The target is an OmpA family protein from Variovorax, possibly a single domain of it.

Target sequence: MVLVDCSHFFAPHIASSTSIVLAEGALYYLKDSTELQPNDLVTLQSVACDAKATGNRVTLEGNASSDEKHPDQLSLRRAIDVKDRLIRHGVHSDQIAIAAYGVKRPTVSNELPEGRALNRVLFFSAGPVSSGECSKMIRSFPRT

Starting minibinder: MKIEDKSPEEIKKGKIISKFIKELIEKVKKGKNRRLLFAIIDLLLGLRAGKDKEELKKQFEKEMPELYKEYPEEIEKDKTIKEALKFLKKELK

This is the structural model for those sequences.
Amino acid sequence: MVLVDCSHFFAPHIASSTSIVLAEGALYYLKDSTELQPNDLVTLQSVACDAKATGNRVTLEGNASSDEKHPDQLSLRRAIDVKDRLIRHGVHSDQIAIAAYGVKRPTVSNELPEGRALNRVLFFSAGPVSSGECSKMIRSFPRT
Amino acid sequence: MKIEDKSPEEIKKGKIISKFIKELIEKVKKGKNRRLLFAIIDLLLGLRAGKDKEELKKQFEKEMPELYKEYPEEIEKDKTIKEALKFLKKELK
């Protein structure tokens, strides 16, 4: 059994390009997929370690791009998959809230492939959501 | 994107836009300043897609003043953000 060593995720000099302690973030997906990329798995371990240490609430918001099949279902599956992963890492289910928006809250225009890739996203936040920029970033994007 | 008679200047401009988009997307993956970065990326995507410049100008003028107030240090310190905004101001005049 490989235990998650949370001390590695709180050593910022070693992980200068990746935040180990995240109040918020995003996970990006390939088209029509719920599969997470390797760096996203590391990010989720950090989120889980922080949630376990603090007891903070984690909010997960699933999204899809306009060119994905069954986008309401897909965005929900993305959120459920991440929730299940956090629970497997020891986060209590009552700490985790999910939402799924399908294509209703695109981050950017769906007109070009690069924009659609950015819309294949799950947003997460942990801890008390500040009333300032973090609140706006999680709940308010320029293209809703 | 439409295929049409593009001048050398338009071809060079499209390469510049794609470079900014690529660099800004990498910053989005690092998880900071997302609201600012997405606003800039969306304007750049619109330019590359050939969206109406008057609509993009209105979008810039509506959204960017608040972002300048909320992210003054990020705009001042980050060379890619600064250069992308300078490019957008020039293209949307």

All structures and changes in binding described here are computed predictions, not laboratory measurements.

## Mutant 1: I21W and E63A

Changing the binder with I21W in helix 1 and E63A in helix 3 puts it behind the starting design in the prediction. Originally, I21 rests against target E114, and E63 only grazes target P142. The mutant cannot be placed reliably on the target, so there are no new contacts to explain the result. The starting design remains the running best.

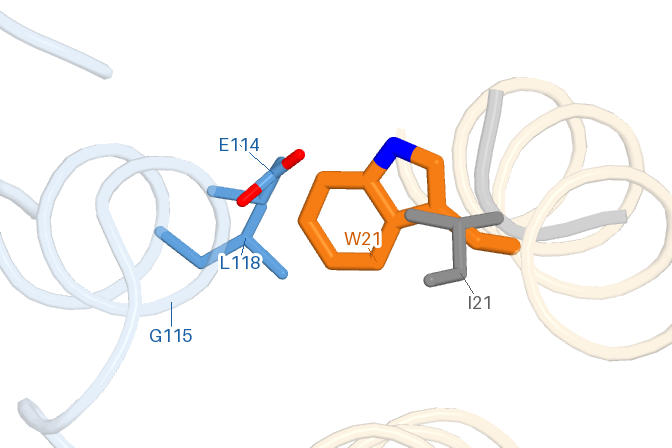
I21W near target E114, G115 and L118, with the old side chain gray, the new one orange and target residues blue. In every panel, a dashed line is a polar contact in that particular model; the text goes by what most predictions agree on, which may be fewer bonds.

## Mutant 2: K30Y and G46H

With K30Y in the loop after helix 1 and G46H in helix 2, computed binding goes up sharply. Neither original residue holds a lasting contact. Now Y30 brushes target E24 and G25, while H46 hydrogen-bonds to target E111 and lies against L112. Histidine suits such a spot, offering both a polar nitrogen and a flat ring.

The binder also resettles: its K32, R34 and L45 gain contacts with target E24, F123 and E114, respectively, while a few others lapse. H46 is the likelier contributor, though it is not tested alone. Both changes enter the running best.

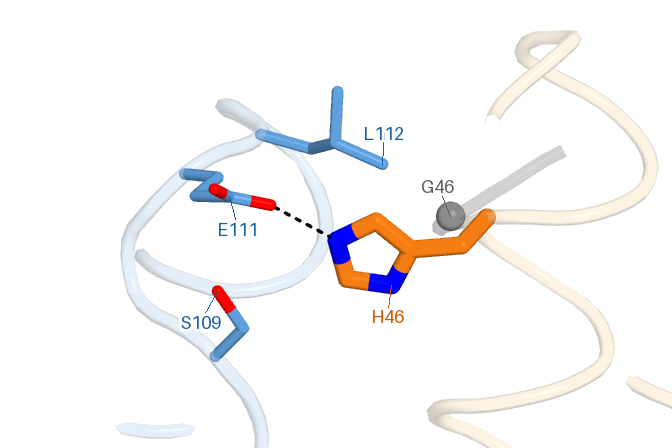
G46H beside target S109, E111 and L112.

## Mutant 3: K29H and F38T

Pairing K29H in the loop with F38T in helix 2 underperforms badly in silico. H29 sits more closely against target G25 and A26 than the lysine does. However, binder F38 spans target T107, V108 and F123, and the small, polar threonine reaches only T107. Uncovering this largely hydrophobic patch probably outweighs any gain in the loop.

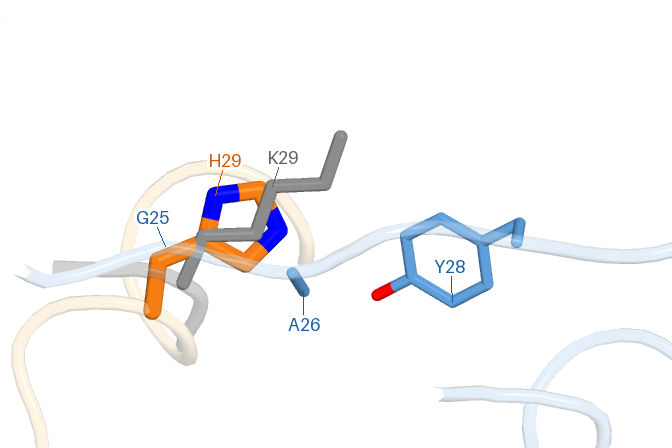
K29H by target G25, A26 and Y28, with the old binder laid onto the new pose.

## Mutant 4: F38L and L45F

Two helix 2 changes, F38L and L45F, give a mutant that is inferior by the score. L38 keeps the phenylalanine's three target partners, and F45 extends the leucine's contact with target E114 to G115 and L118. The contacts do not explain the decline; touching more residues need not mean fitting better.

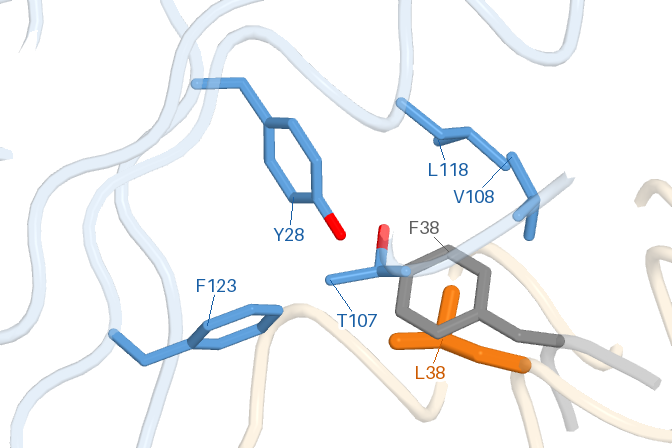
F38L among target Y28, T107, V108, L118 and F123.

## Mutant 5: D42N and H46G

Computed binding drops steeply when D42N is combined with H46G in helix 2. Like the aspartate, N42 contacts target V108 and hydrogen-bonds to the backbone of S109. The return to glycine, however, gives up the histidine's hold on target E111 and L112, and binder L45 slips from target E114 to V108. This supports a role for H46, although losing the charge on D42 may also matter.

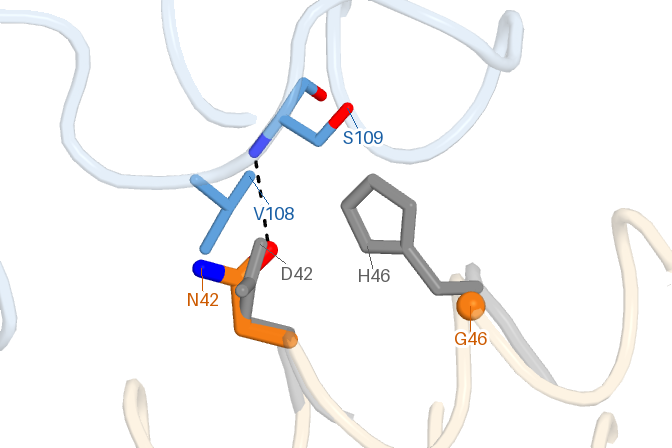
D42N and H46G, with target V108 and S109 drawn and the old binder laid onto the new pose.

## Mutant 6: I25V and Y30H

I25V in helix 1 and Y30H in the loop leave the design about level with the running best in the prediction. The shorter valine still reaches target L118, and H30 skims target V21 and E24 as lightly as the tyrosine skims E24 and G25. Both positions seem to tolerate modest substitutions, but neither change is kept.

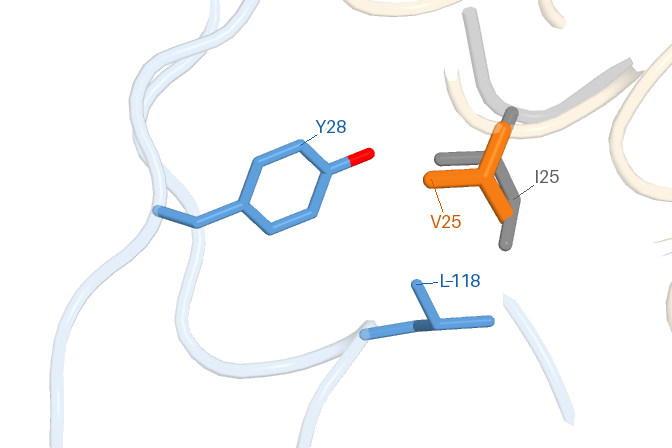
I25V next to target Y28 and L118.

## Mutant 7: I25W and V28P

The mutant carrying I25W and the loop change V28P comes out far behind in the prediction. W25 still meets target L118, while P28 gives up the valine's faint contacts with target G25, A26, Y28 and F123. Binder Y30 and G31 take over from K32 in engaging target E24. These contacts offer no clear cause, though tryptophan may be too bulky beside L118.

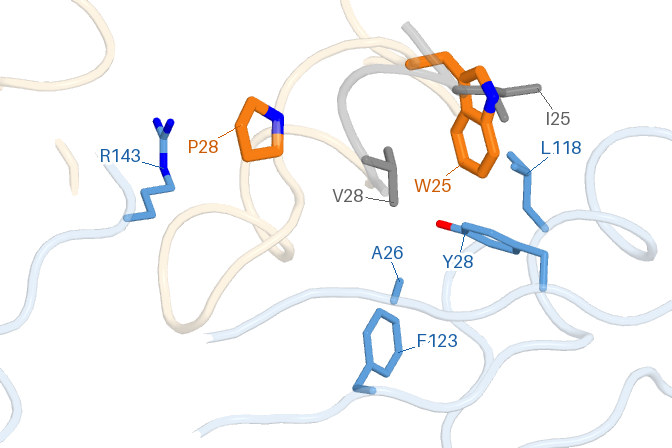
I25W and V28P near target A26, Y28, L118, F123 and R143.

## Mutant 8: F38Y and R48D

F38Y together with R48D, both in helix 2, lowers computed binding. Y38 retains the ring's contacts and adds a hydrogen bond to target Y28. Meanwhile, the salt bridge from binder R48 to target E114 disappears, and D48 finds no partner. Replacing a positive charge with a negative one near a glutamate is the more plausible cost.

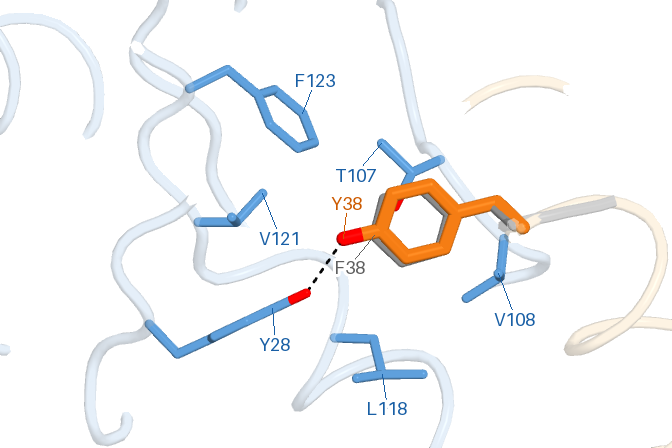
F38Y surrounded by target Y28, T107, V108, L118, V121 and F123.

## Mutant 9: I25L and V28P

Combining I25L with V28P outperforms the running best in silico, and both changes are carried forward. L25 preserves the contact with target L118. P28 again stays clear of the target, but may stiffen the loop, where binder Y30 replaces K32 against target E24.

This mutant differs from mutant 7 only at position 25, so leucine is strongly preferred to tryptophan here, presumably for its fit. Whether leucine or proline supplies the gain over the running best is unresolved.

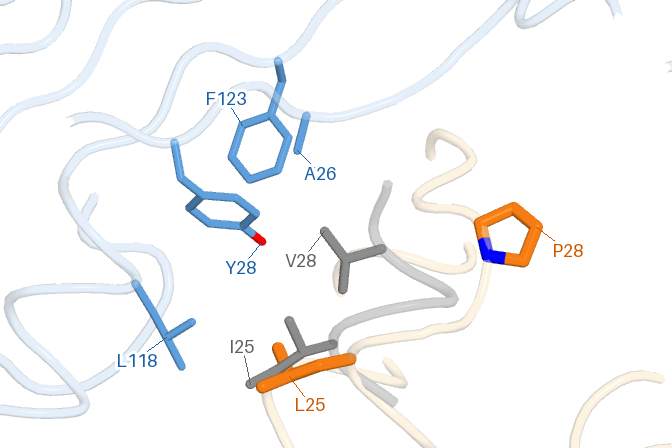
I25L and V28P facing target A26, Y28, L118 and F123.

## Mutant 10: G31T and D42S

With G31T in the loop and D42S in helix 2, the design is markedly inferior by the score. T31 keeps the glycine's backbone hydrogen bond to target E24 and adds another through its side chain, although binder Y30 loosens from E24. S42 still touches target V108 but loses the bond to the S109 backbone. Serine is probably too short to make it, and replacing a flexible glycine could also strain the loop.

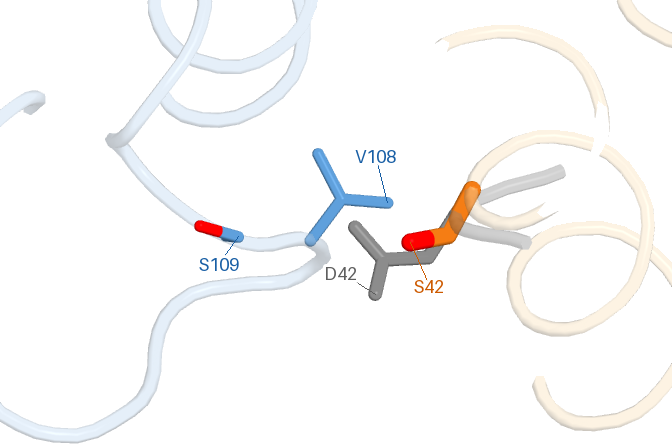
D42S beside target V108 and S109.

## Mutant 11: K29L and K90E

K29L in the loop and K90E in helix 5 come out ahead in the prediction, and both join the running best. K29 only grazes the target's strands, whereas L29 settles against target E24, G25 and F123, while binder Y30 eases away from E24. An uncharged, hydrophobic side chain plausibly suits the neighborhood of F123. Position 90 makes no lasting contact before or after, so K29L is the likelier cause, though the two are not separated.

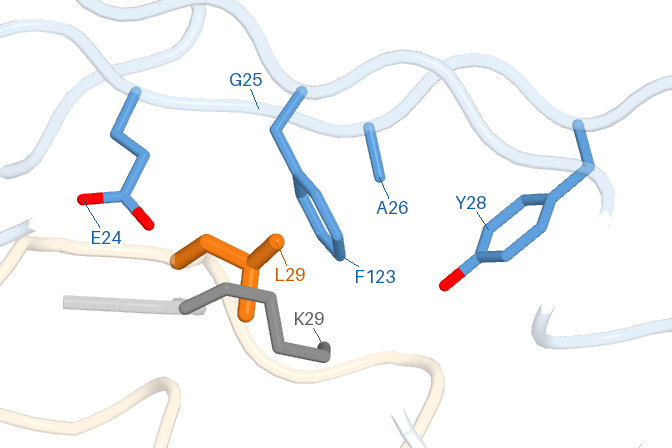
K29L with target E24, G25, A26, Y28 and F123.

## Mutant 12: P28L and L29T

Computed binding goes down with the adjacent loop changes P28L and L29T. L28 gains only a glancing contact with target G25. T29 loses the leucine's contacts with target G25 and F123 and just reaches E24, and the binder sits differently. Either the smaller, polar side chain or the loss of proline's constraint could be responsible.

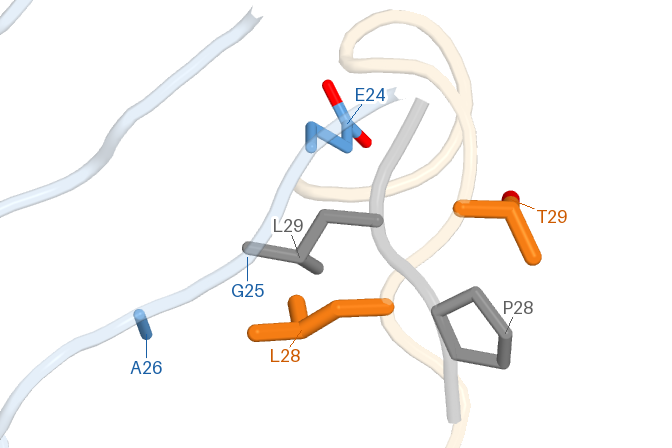
L29T and P28L near target E24, G25 and A26, with the old binder laid onto the new pose.

## Mutant 13: L29F and R34D

L29F plus R34D in helix 2 underperforms by a wide margin in silico. In the running best, binder R34 lies against target F123 and forms salt bridges with E24 and E61. D34 loses all of this and brings a negative charge near target E24, which should repel it. F29 only skims the target's strands, and the binder moves. The charge reversal looks like the larger problem.

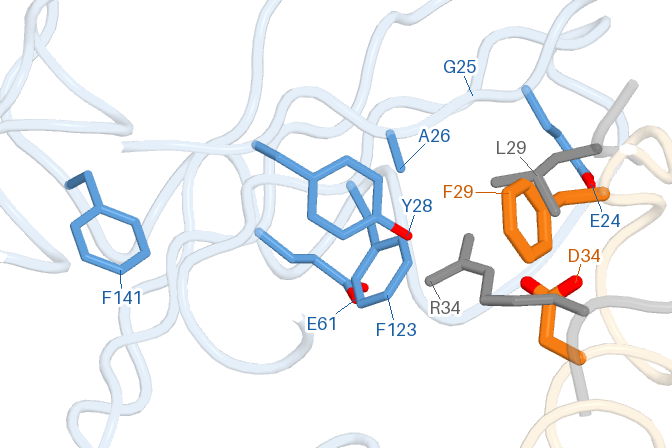
L29F and R34D amid target E24, G25, A26, Y28, E61, F123 and F141.

## Mutant 14: I41Y and D42E

Introducing I41Y and D42E into helix 2 leaves the design well behind in the prediction. Y41 presses against target L118, which the isoleucine hardly reaches, and E42 keeps the aspartate's contacts with target V108 and S109. Yet the binder is displaced, and its H46 loses the hydrogen bond to target E111. The two larger side chains may push the helix out of position.

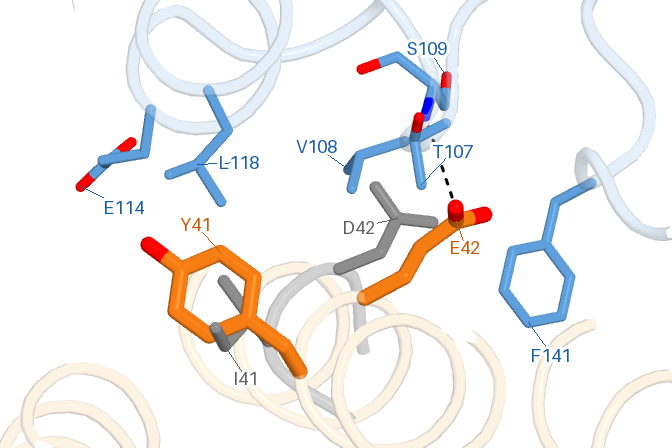
D42E and I41Y with target T107, V108, S109, E114, L118 and F141.

## Mutant 15: F38H and L45F

F38H with L45F brings a large fall in computed binding. F45 again adds target G115 and L118, but the more polar H38 keeps only T107, losing V108 and F123. As the binder repositions, its Y30 moves onto target E24, G25 and A26, while L29 leaves G25 and F123 and G31 loses its hydrogen bond. As in mutant 3, a polar residue seems poorly suited to position 38, though L45F may share the blame.

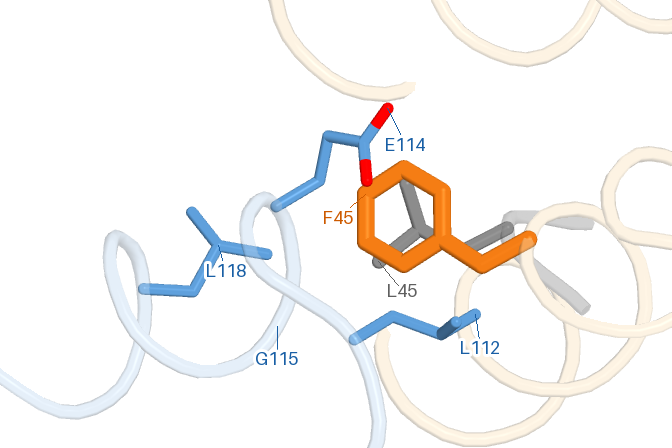
L45F against target L112, E114, G115 and L118.

## Mutant 16: Y30K and D42S

The combination of Y30K and D42S is far inferior by the score. K30 brushes target E24 much as the tyrosine does. S42 again misses the backbone of target S109, and a salt bridge from binder K51 to target E111 also disappears. Two steep declines now share D42S, which points toward the serine without isolating it.

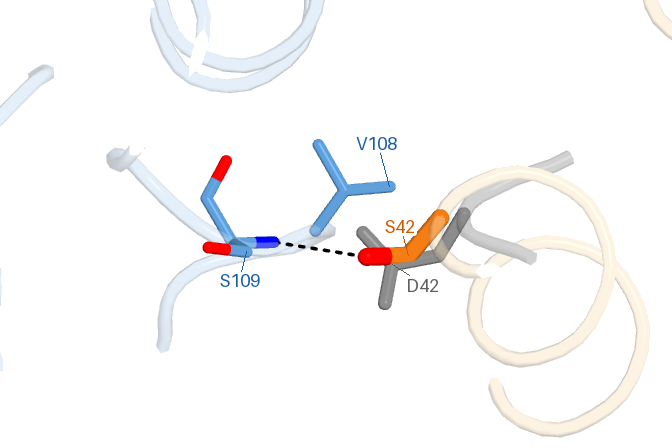
D42S alongside target V108 and S109.

## Mutant 17: L25D and I41Q

L25D and I41Q together underperform severely in silico. Both original binder residues face target L118, L25 closely and I41 only slightly. The mutant has no trustworthy placement, so its contacts are unknown. Charged and polar groups would be poor partners for a leucine, and might also disturb the binder's own fold.

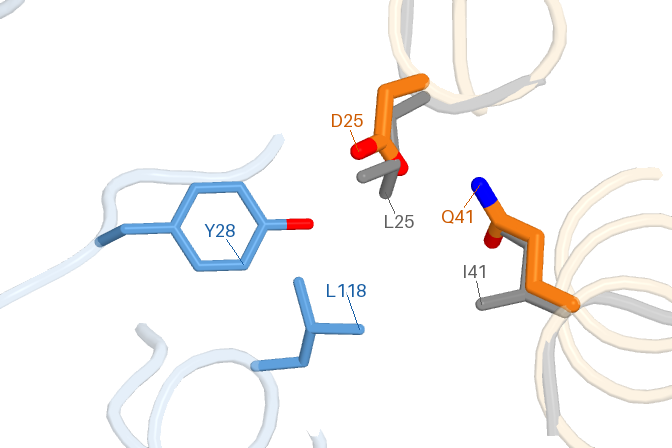
L25D and I41Q near target Y28 and L118, with the mutant laid onto the earlier design's pose.

## Mutant 18: L29F and Y30F

Computed binding is essentially unchanged by L29F and Y30F, and neither is adopted. The binder adjusts its position, and both phenylalanines merely graze target E24. Losing the leucine's contacts with target G25 and F123 thus costs little here, so they appear dispensable. This also strengthens the case against R34D in mutant 13, which shares L29F.

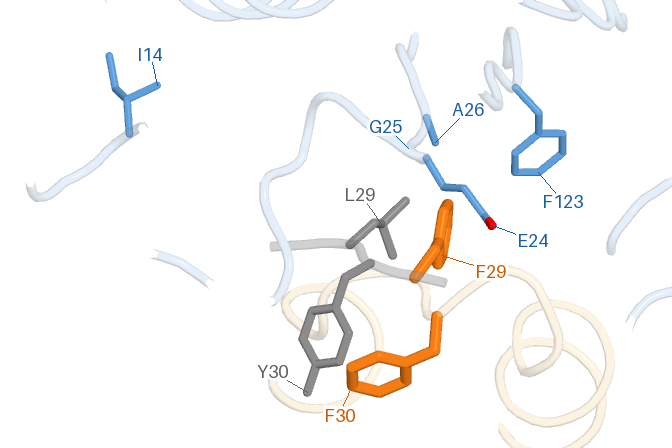
L29F and Y30F with target I14, E24, G25, A26 and F123.

## The final design

The best design overall is mutant 11, which carries I25L, V28P, K29L, K30Y, G46H and K90E. It is far superior to the start by the score, and its interface is predicted with confidence.

Final sequence: MKIEDKSPEEIKKGKIISKFIKELLEKPLYGKNRRLLFAIIDLLLHLRAGKDKEELKKQFEKEMPELYKEYPEEIEKDKTIKEALKFLKEELK

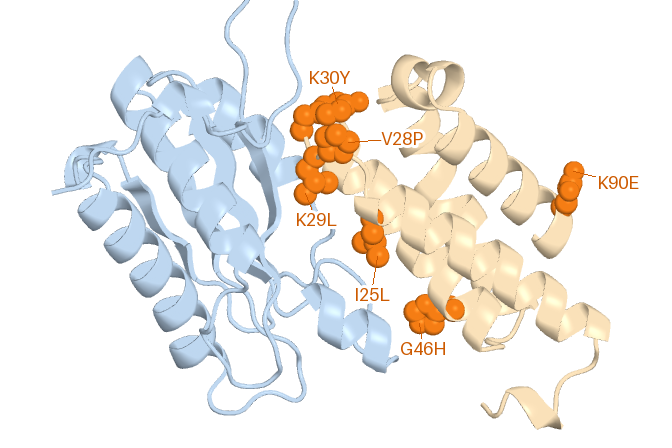
The whole final complex, with the target pale blue, the binder pale orange and side chains that differ from the start as orange spheres.

## What this target wants

The predictions favor an interface carried mainly by binder helix 2, although paired changes make each individual preference an inference. At its center, they favor phenylalanine at position 38 over target T107, V108 and F123, and aspartate at 42 bonding to the backbone of target S109. Histidine at 46 meets target E111 and L112, with binder A49 also covering L112 and L45 resting against target E114.

Positive side chains complement the target's glutamates: binder R34 pairs with E24 and E61, R48 with E114, and K51 with E111. Binder position 25 suits a medium-sized aliphatic residue against target L118. In the loop, the favored design has P28, L29 and a G31 whose backbone bonds to target E24, though positions 29 and 30 allow some variety.

The predictions argue against acidic residues at binder positions 34 and 48, threonine or histidine at 38, and tryptophan or aspartate at 25. Every mutant that replaces D42 falls far behind, and those with added bulk at 41 or 45 also lose ground. Extra contacts do not appear to compensate for disturbing the central hydrophobic fit or the polar bonds around it.